Designing an antibody Fv against an Arthrobacter STAS domain protein

The target was a STAS domain-containing protein from Arthrobacter, possibly a single domain of it. The site comprised a helical stretch, rich in glutamate, and nearby loops. All structures and binding outcomes here came from computation, not measurement.

Target sequence: MSSRLKALVQMDLECSHARIEIRGSVDARNVQALYVVAKRTNAIMPGLDIFLDLKRATVLPEVMEQLLHYAEARQLPTRIDPAQSECRLSVSASAVPAQSPSALALAA

Starting Fv: VH: EVQLQQSGPELVKPGASVKMSCKASGYSSTADALNWVKQSHGKSLEWIGRIYMGPGNPFYNQKFKGKATLTVDKSSRTAHMELRSLTSADSALYFCVRYAVEDGLIQFYWGQGTTVTVSS VL: DILLTQSPAILSVSPGERVSFSCRASQSYYYYNHWYQQRTNGSPRLVIKYTTNSESGIPSRFSGSGSGTDFTLSINSVESEDIADYYCQQANPIAWTFGGGTKLEIK

This is the structural model for those sequences.
Amino acid sequence: MSSRLKALVQMDLECSHARIEIRGSVDARNVQALYVVAKRTNAIMPGLDIFLDLKRATVLPEVMEQLLHYAEARQLPTRIDPAQSECRLSVSASAVPAQSPSALALAA
Amino acid sequence: EVQLQQSGPELVKPGASVKMSCKASGYSSTADALNWVKQSHGKSLEWIGRIYMGPGNPFYNQKFKGKATLTVDKSSRTAHMELRSLTSADSALYFCVRYAVEDGLIQFYWGQGTTVTVSS
Amino acid sequence: DILLTQSPAILSVSPGERVSFSCRASQSYYYYNHWYQQRTNGSPRLVIKYTTNSESGIPSRFSGSGSGTDFTLSINSVESEDIADYYCQQANPIAWTFGGGTKLEIK
């Protein structure tokens, strides 16, 4: 049942914001769908700040680590976005430790 | 498989600066990070910081802010670390470490290290 | 800031004995610990990732365990090639922290 990921996209084009709310379980098999949603959202307008809201999702820890990596890199996986356009992705997850200012900056 | 090639050993005087390089060969993604790790005389390992190959933005361990400067040259796939105002405490082995996600798996690739010796 | 405390600093055992390396974190985040082996004049080599997962090519005698703040690397029958320094690491979320290391010696 690897397809139990649900995504809701909410746009605020006046503020150049998008929020992607994820529900269900996120694992190595279905995380690619999350990246596809992020790529489509990023293509809507230049300079979009995308907030990935994982507060209501269950995310495998190794998948969380790669999500934080891509958020800090401001890029999506090459297989998903061959152009490697800037993607200003922030991760909102209350389980992320707040011990590092860099981690908070990624979440912002 | 990506291999990392670091520049050769450096013998420098106190107060000087040194700049070392780390070059990735083979395939690499602009989303990859190159991390730098200091290994001191007592074998302890300390993370210095990282820099992303694509955007080129560095992130530093606060302990090393002002000591280390990380840069990247995307065209040659080469990262650099400059250490300034050298003291004997900076004598160490410095590793570059590529952090990458390949086929959904996190991978660490370690360079061979660059020895820095600060001697009066 | 996470502090990783490894104990003891030196383990000295006979060939074939079981040995355990201890790593204690000052905070309980993400539950993940990576373990590295570093032989003399070599680069660190990842042996265990995410607390329990053996890296490809690592002998089955190596295993990892732990949760919360306490993490263990075990070698169930030590061989001479296992002489090395062993380090624990936490690489999550962004900052990397290493333990001080434990040296394995064979009598």

HC and LC mark residues of the binder's heavy and light chains, and unprefixed residues belong to the target. Numbering runs sequentially along each chain.

1. HC P55->R, in CDR-H2, was predicted to boost binding. Proline had only grazed A73 and Q75, whereas arginine hydrogen-bonded to the backbones of R74, Q84 and S85 and lay against E86. A long hydrogen-bond donor probably suited these loops. Although an HC A31 hydrogen bond and an HC D103 salt bridge were lost, this variant became the incumbent, the design to build on.

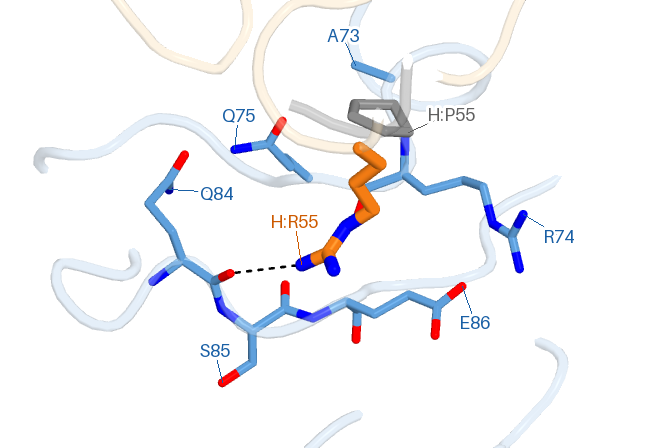
HC P55->R near R74, Q84, S85 and E86, with the old side chain gray, the new one orange and target residues blue. Only one of the repeated predictions is pictured each time, with dashes for its possible hydrogen bonds; only those that persist from model to model count as bonds in the text.

2. HC N57->D, in CDR-H2, left predicted binding about level and was not kept. Aspartate, which lacks asparagine's donor group, lost the hydrogen bond to the E72 backbone. The pose shifted and HC R55 bonded to that backbone instead, perhaps compensating.

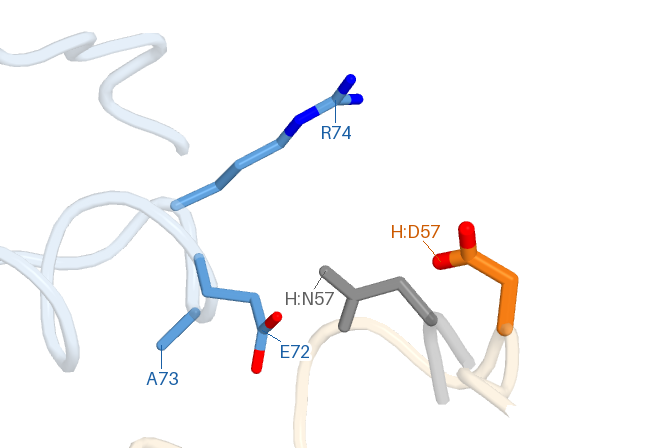
HC N57->D beside E72, A73 and R74.

3. With LC Y30->I, in CDR-L1, predicted binding hardly moved, and the incumbent stayed. Tyrosine's contact with M64 gave way to isoleucine's with A95, apparently an even trade of nonpolar packing.

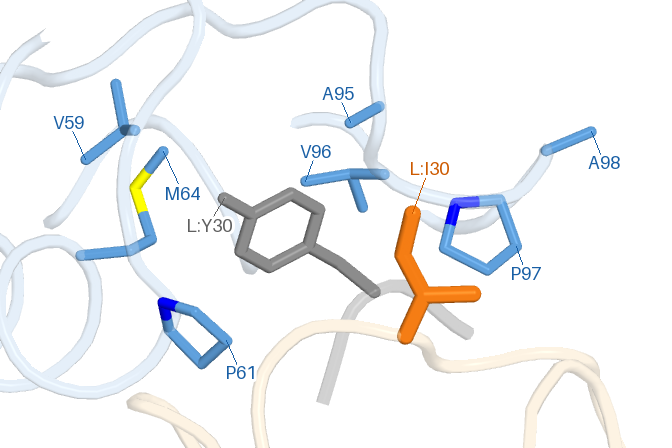
LC Y30->I with M64, A95 and P97.

4. LC Y31->V + LC T52->L made no appreciable difference to predicted binding and was set aside. These CDR-L1 and CDR-L2 positions had no lasting contact with the target before or after, which probably explains why.

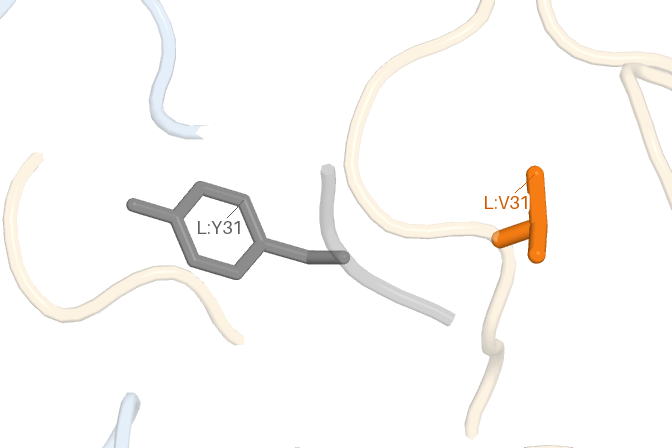
LC Y31->V, with the old binder overlaid on the new pose and no target residue near enough to draw.

5. HC V101->I + LC P93->Y was predicted to boost binding and became the incumbent. In CDR-H3, isoleucine kept valine's contacts with Q66 and Y70 and added H69. In CDR-L3, tyrosine kept proline's contact with L68 and added E72. Both larger side chains plausibly covered more of the helix, but neither swap could be credited alone.

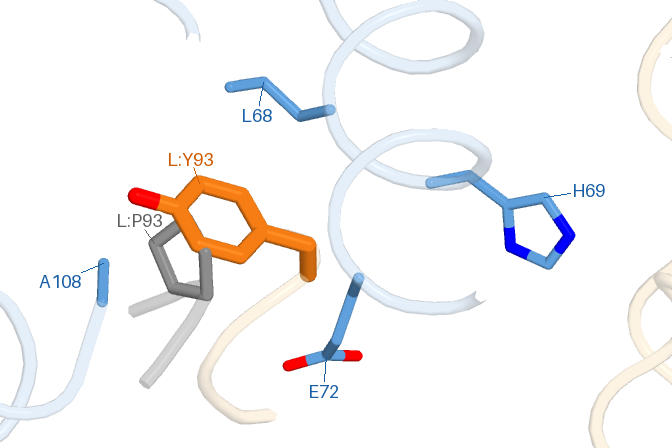
LC P93->Y near L68, H69 and E72.

6. A boost in binding was predicted for LC I94->L, in CDR-L3, and the swap was carried forward. Isoleucine had merely brushed A105. In a shifted pose, leucine rested against L68, H69 and E72, while LC Y32 gained a hydrogen bond to E65. Since the two side chains are isomers, shape probably mattered more than hydrophobicity.

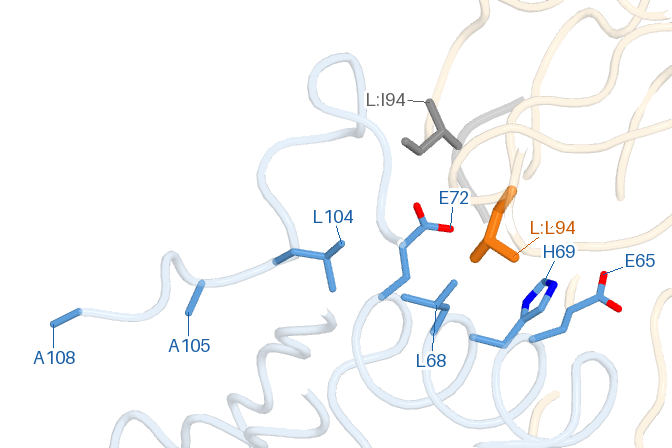
LC I94->L with L68, H69, E72 and A105.

7. HC Y52->F + HC A100->G was predicted to diminish binding and was dropped. In CDR-H2, phenylalanine still met E72 and A73 but lacked tyrosine's hydrogen bonds to H69 and E72. HC position 100 made no stable contact either way, though glycine may have loosened CDR-H3. Both HC swaps remained suspects, and LC Y32 and LC Y50 also lost their hydrogen bonds to E65.

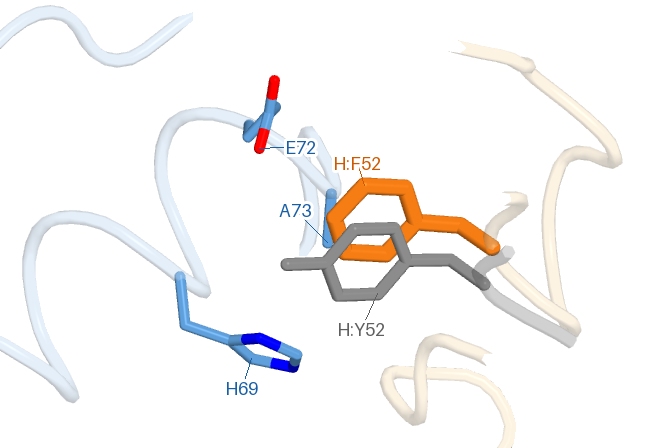
HC Y52->F beside H69, E72 and A73.

8. HC Y99->K + LC Y93->P left predicted binding essentially unchanged, so the incumbent stood. In CDR-H3, lysine retained the H69 contact and replaced packing against E65 with a salt bridge, while proline settled against L68, which LC Y93 had only skimmed. Lost hydrogen bonds from LC Y32 and LC Y50 to E65 may have offset these gains.

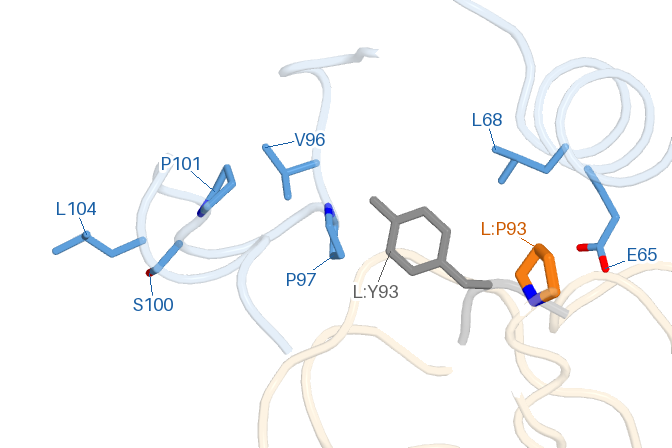
LC Y93->P near L68, V96 and P97.

9. HC G104->L + HC I106->K + LC L94->Y was predicted to boost binding, and all three swaps entered the incumbent. In CDR-H3, leucine replaced glycine's backbone hydrogen bond to Q66 with packing against A28, E62, V63 and Q66. Lysine gave up isoleucine's contacts with E62, E65 and Q66, and LC Y94 kept only a glancing touch on E72. As the pose shifted, HC Y99 and HC I101 gained hydrogen bonds to Q66, and HC F108 met E65. This variant alone could not apportion the benefit.

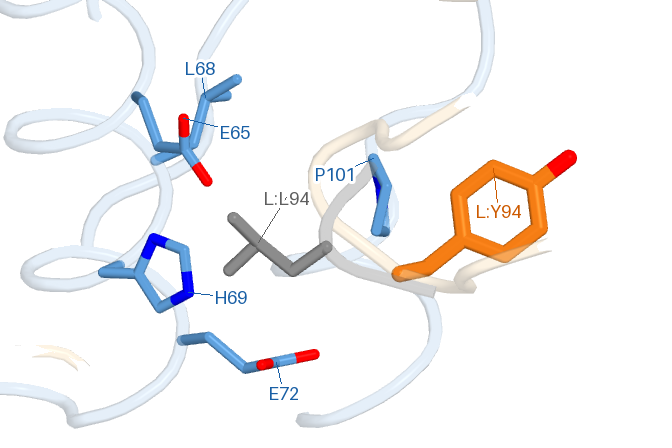
LC L94->Y with L68, H69 and E72.

10. The reversion HC K106->I was predicted to diminish binding sharply and was discarded. Isoleucine touched E65 where lysine had no regular partner, but the pose moved, both new hydrogen bonds to Q66 vanished, and HC L104 left E62. Lysine thus seemed to help indirectly, perhaps by favoring the pose or complementing the helix's negative charge.

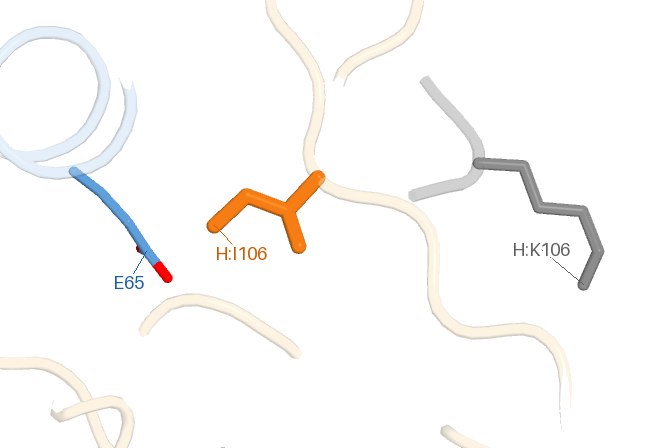
HC K106->I near E65, with the old binder overlaid on the new pose.

11. On its own, HC Y99->K was predicted to diminish binding, so tyrosine stayed. Lysine lay against E65 without a salt bridge and lost both the H69 contact and the hydrogen bond to the Q66 backbone, and the pose shifted. Tyrosine had acquired that bond only in variant 9, which may explain why variant 8 tolerated the swap.

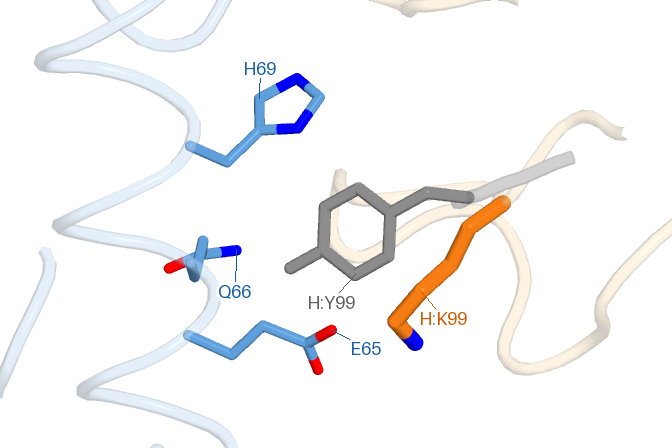
HC Y99->K beside E65, Q66 and H69.

12. HC Y52->F + HC Y99->K was predicted to diminish binding greatly, leaving the incumbent in place. Phenylalanine kept its packing but lost the E72 hydrogen bond. Lysine formed a salt bridge with E65 but let go of Q66 and H69, in an altered pose. Comparison with variant 11 suggested that phenylalanine carried a cost of its own.

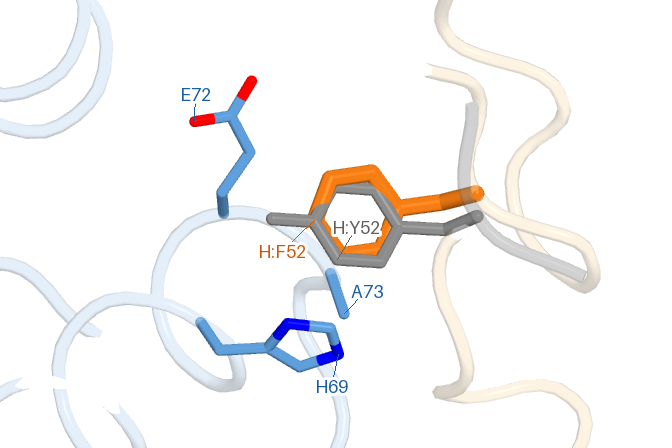
HC Y52->F with H69, E72 and A73.

13. Predicted binding held steady with LC Y94->F, which was not adopted. Phenylalanine sat more firmly against E72 than tyrosine had, to no evident advantage, and the hydroxyl here appeared dispensable.

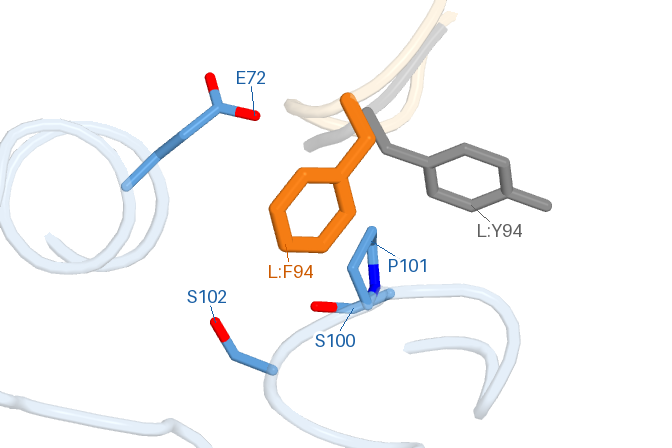
LC Y94->F near E72 and P101.

14. HC A33->F, in CDR-H1, was predicted to diminish binding severely and was rejected. Alanine had scarcely reached H69, whereas phenylalanine pressed on H69 and E72. The pose shifted, pulling HC T30 off Q75 and HC A31 off Y70 and Q75. The ring probably needed more room than the interface offered.

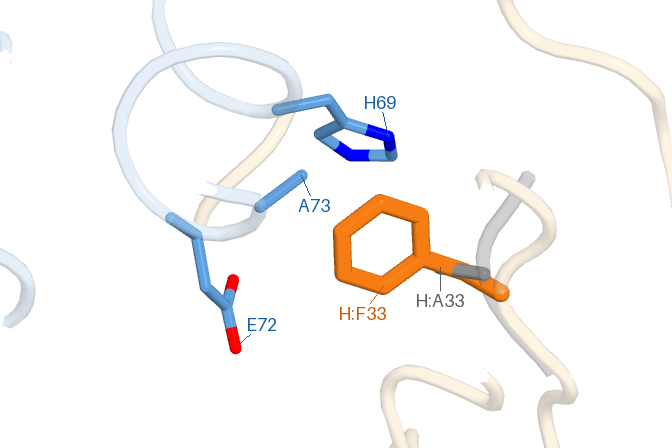
HC A33->F beside H69, E72 and A73.

15. HC Y52->N was predicted to leave binding much as it was, and the incumbent remained. Asparagine touched only A73, giving up H69 and E72. In the shifted pose, HC A31 bonded to Q75 and HC R55 to the E72 backbone, although other bonds were lost. A small polar residue may have allowed compensation that phenylalanine did not, so tyrosine's hydrogen bond was apparently not essential.

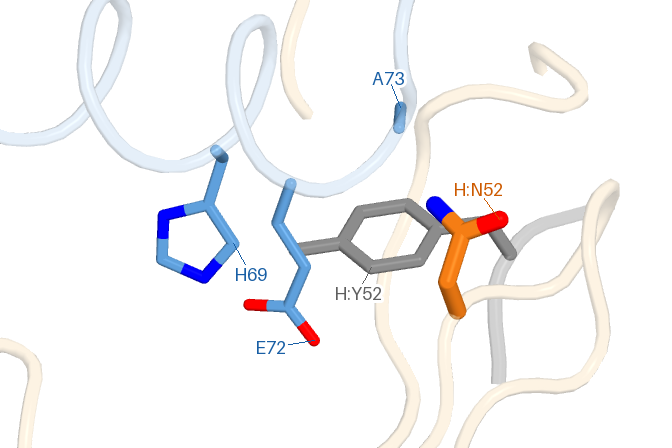
HC Y52->N with H69, E72 and A73.

The best design was variant 9, predicted to bind far better than the starting Fv. It carried HC P55->R + HC V101->I + HC G104->L + HC I106->K + LC P93->Y + LC I94->Y.

Final Fv: VH: EVQLQQSGPELVKPGASVKMSCKASGYSSTADALNWVKQSHGKSLEWIGRIYMGRGNPFYNQKFKGKATLTVDKSSRTAHMELRSLTSADSALYFCVRYAIEDLLKQFYWGQGTTVTVSS VL: DILLTQSPAILSVSPGERVSFSCRASQSYYYYNHWYQQRTNGSPRLVIKYTTNSESGIPSRFSGSGSGTDFTLSINSVESEDIADYYCQQANYYAWTFGGGTKLEIK

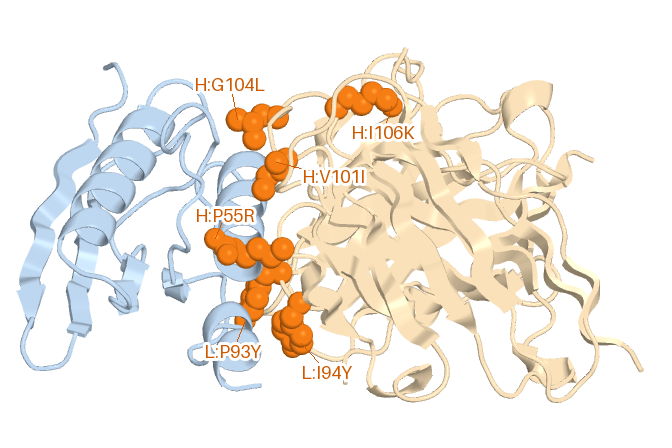
The final complex, with the target pale blue, the binder pale orange and side chains that differ from the start as orange spheres.

The predictions favored a binder that covered the helix from P61 to A73 and reached the adjoining loops with a long donor, arginine, at HC 55. Around E72, HC R50 supplied a salt bridge, HC F59 packing and HC Y52 a hydrogen bond, though asparagine was tolerated at HC 52. Along the helix, the models preferred tyrosine at HC 99, spanning E65, Q66 and H69, and lysine at HC 106 despite its lack of direct contact. Nonpolar HC I101 and HC L104 and aromatic LC Y93 added packing, although their separate benefits were never isolated, and LC Y50 hydrogen-bonded to E65. At LC 94, leucine outdid isoleucine in an earlier pose, while tyrosine and phenylalanine served equally in the final one. The predictions argued against a bulky ring at HC 33, phenylalanine at HC 52 and, in the final pose, lysine at HC 99 or isoleucine at HC 106.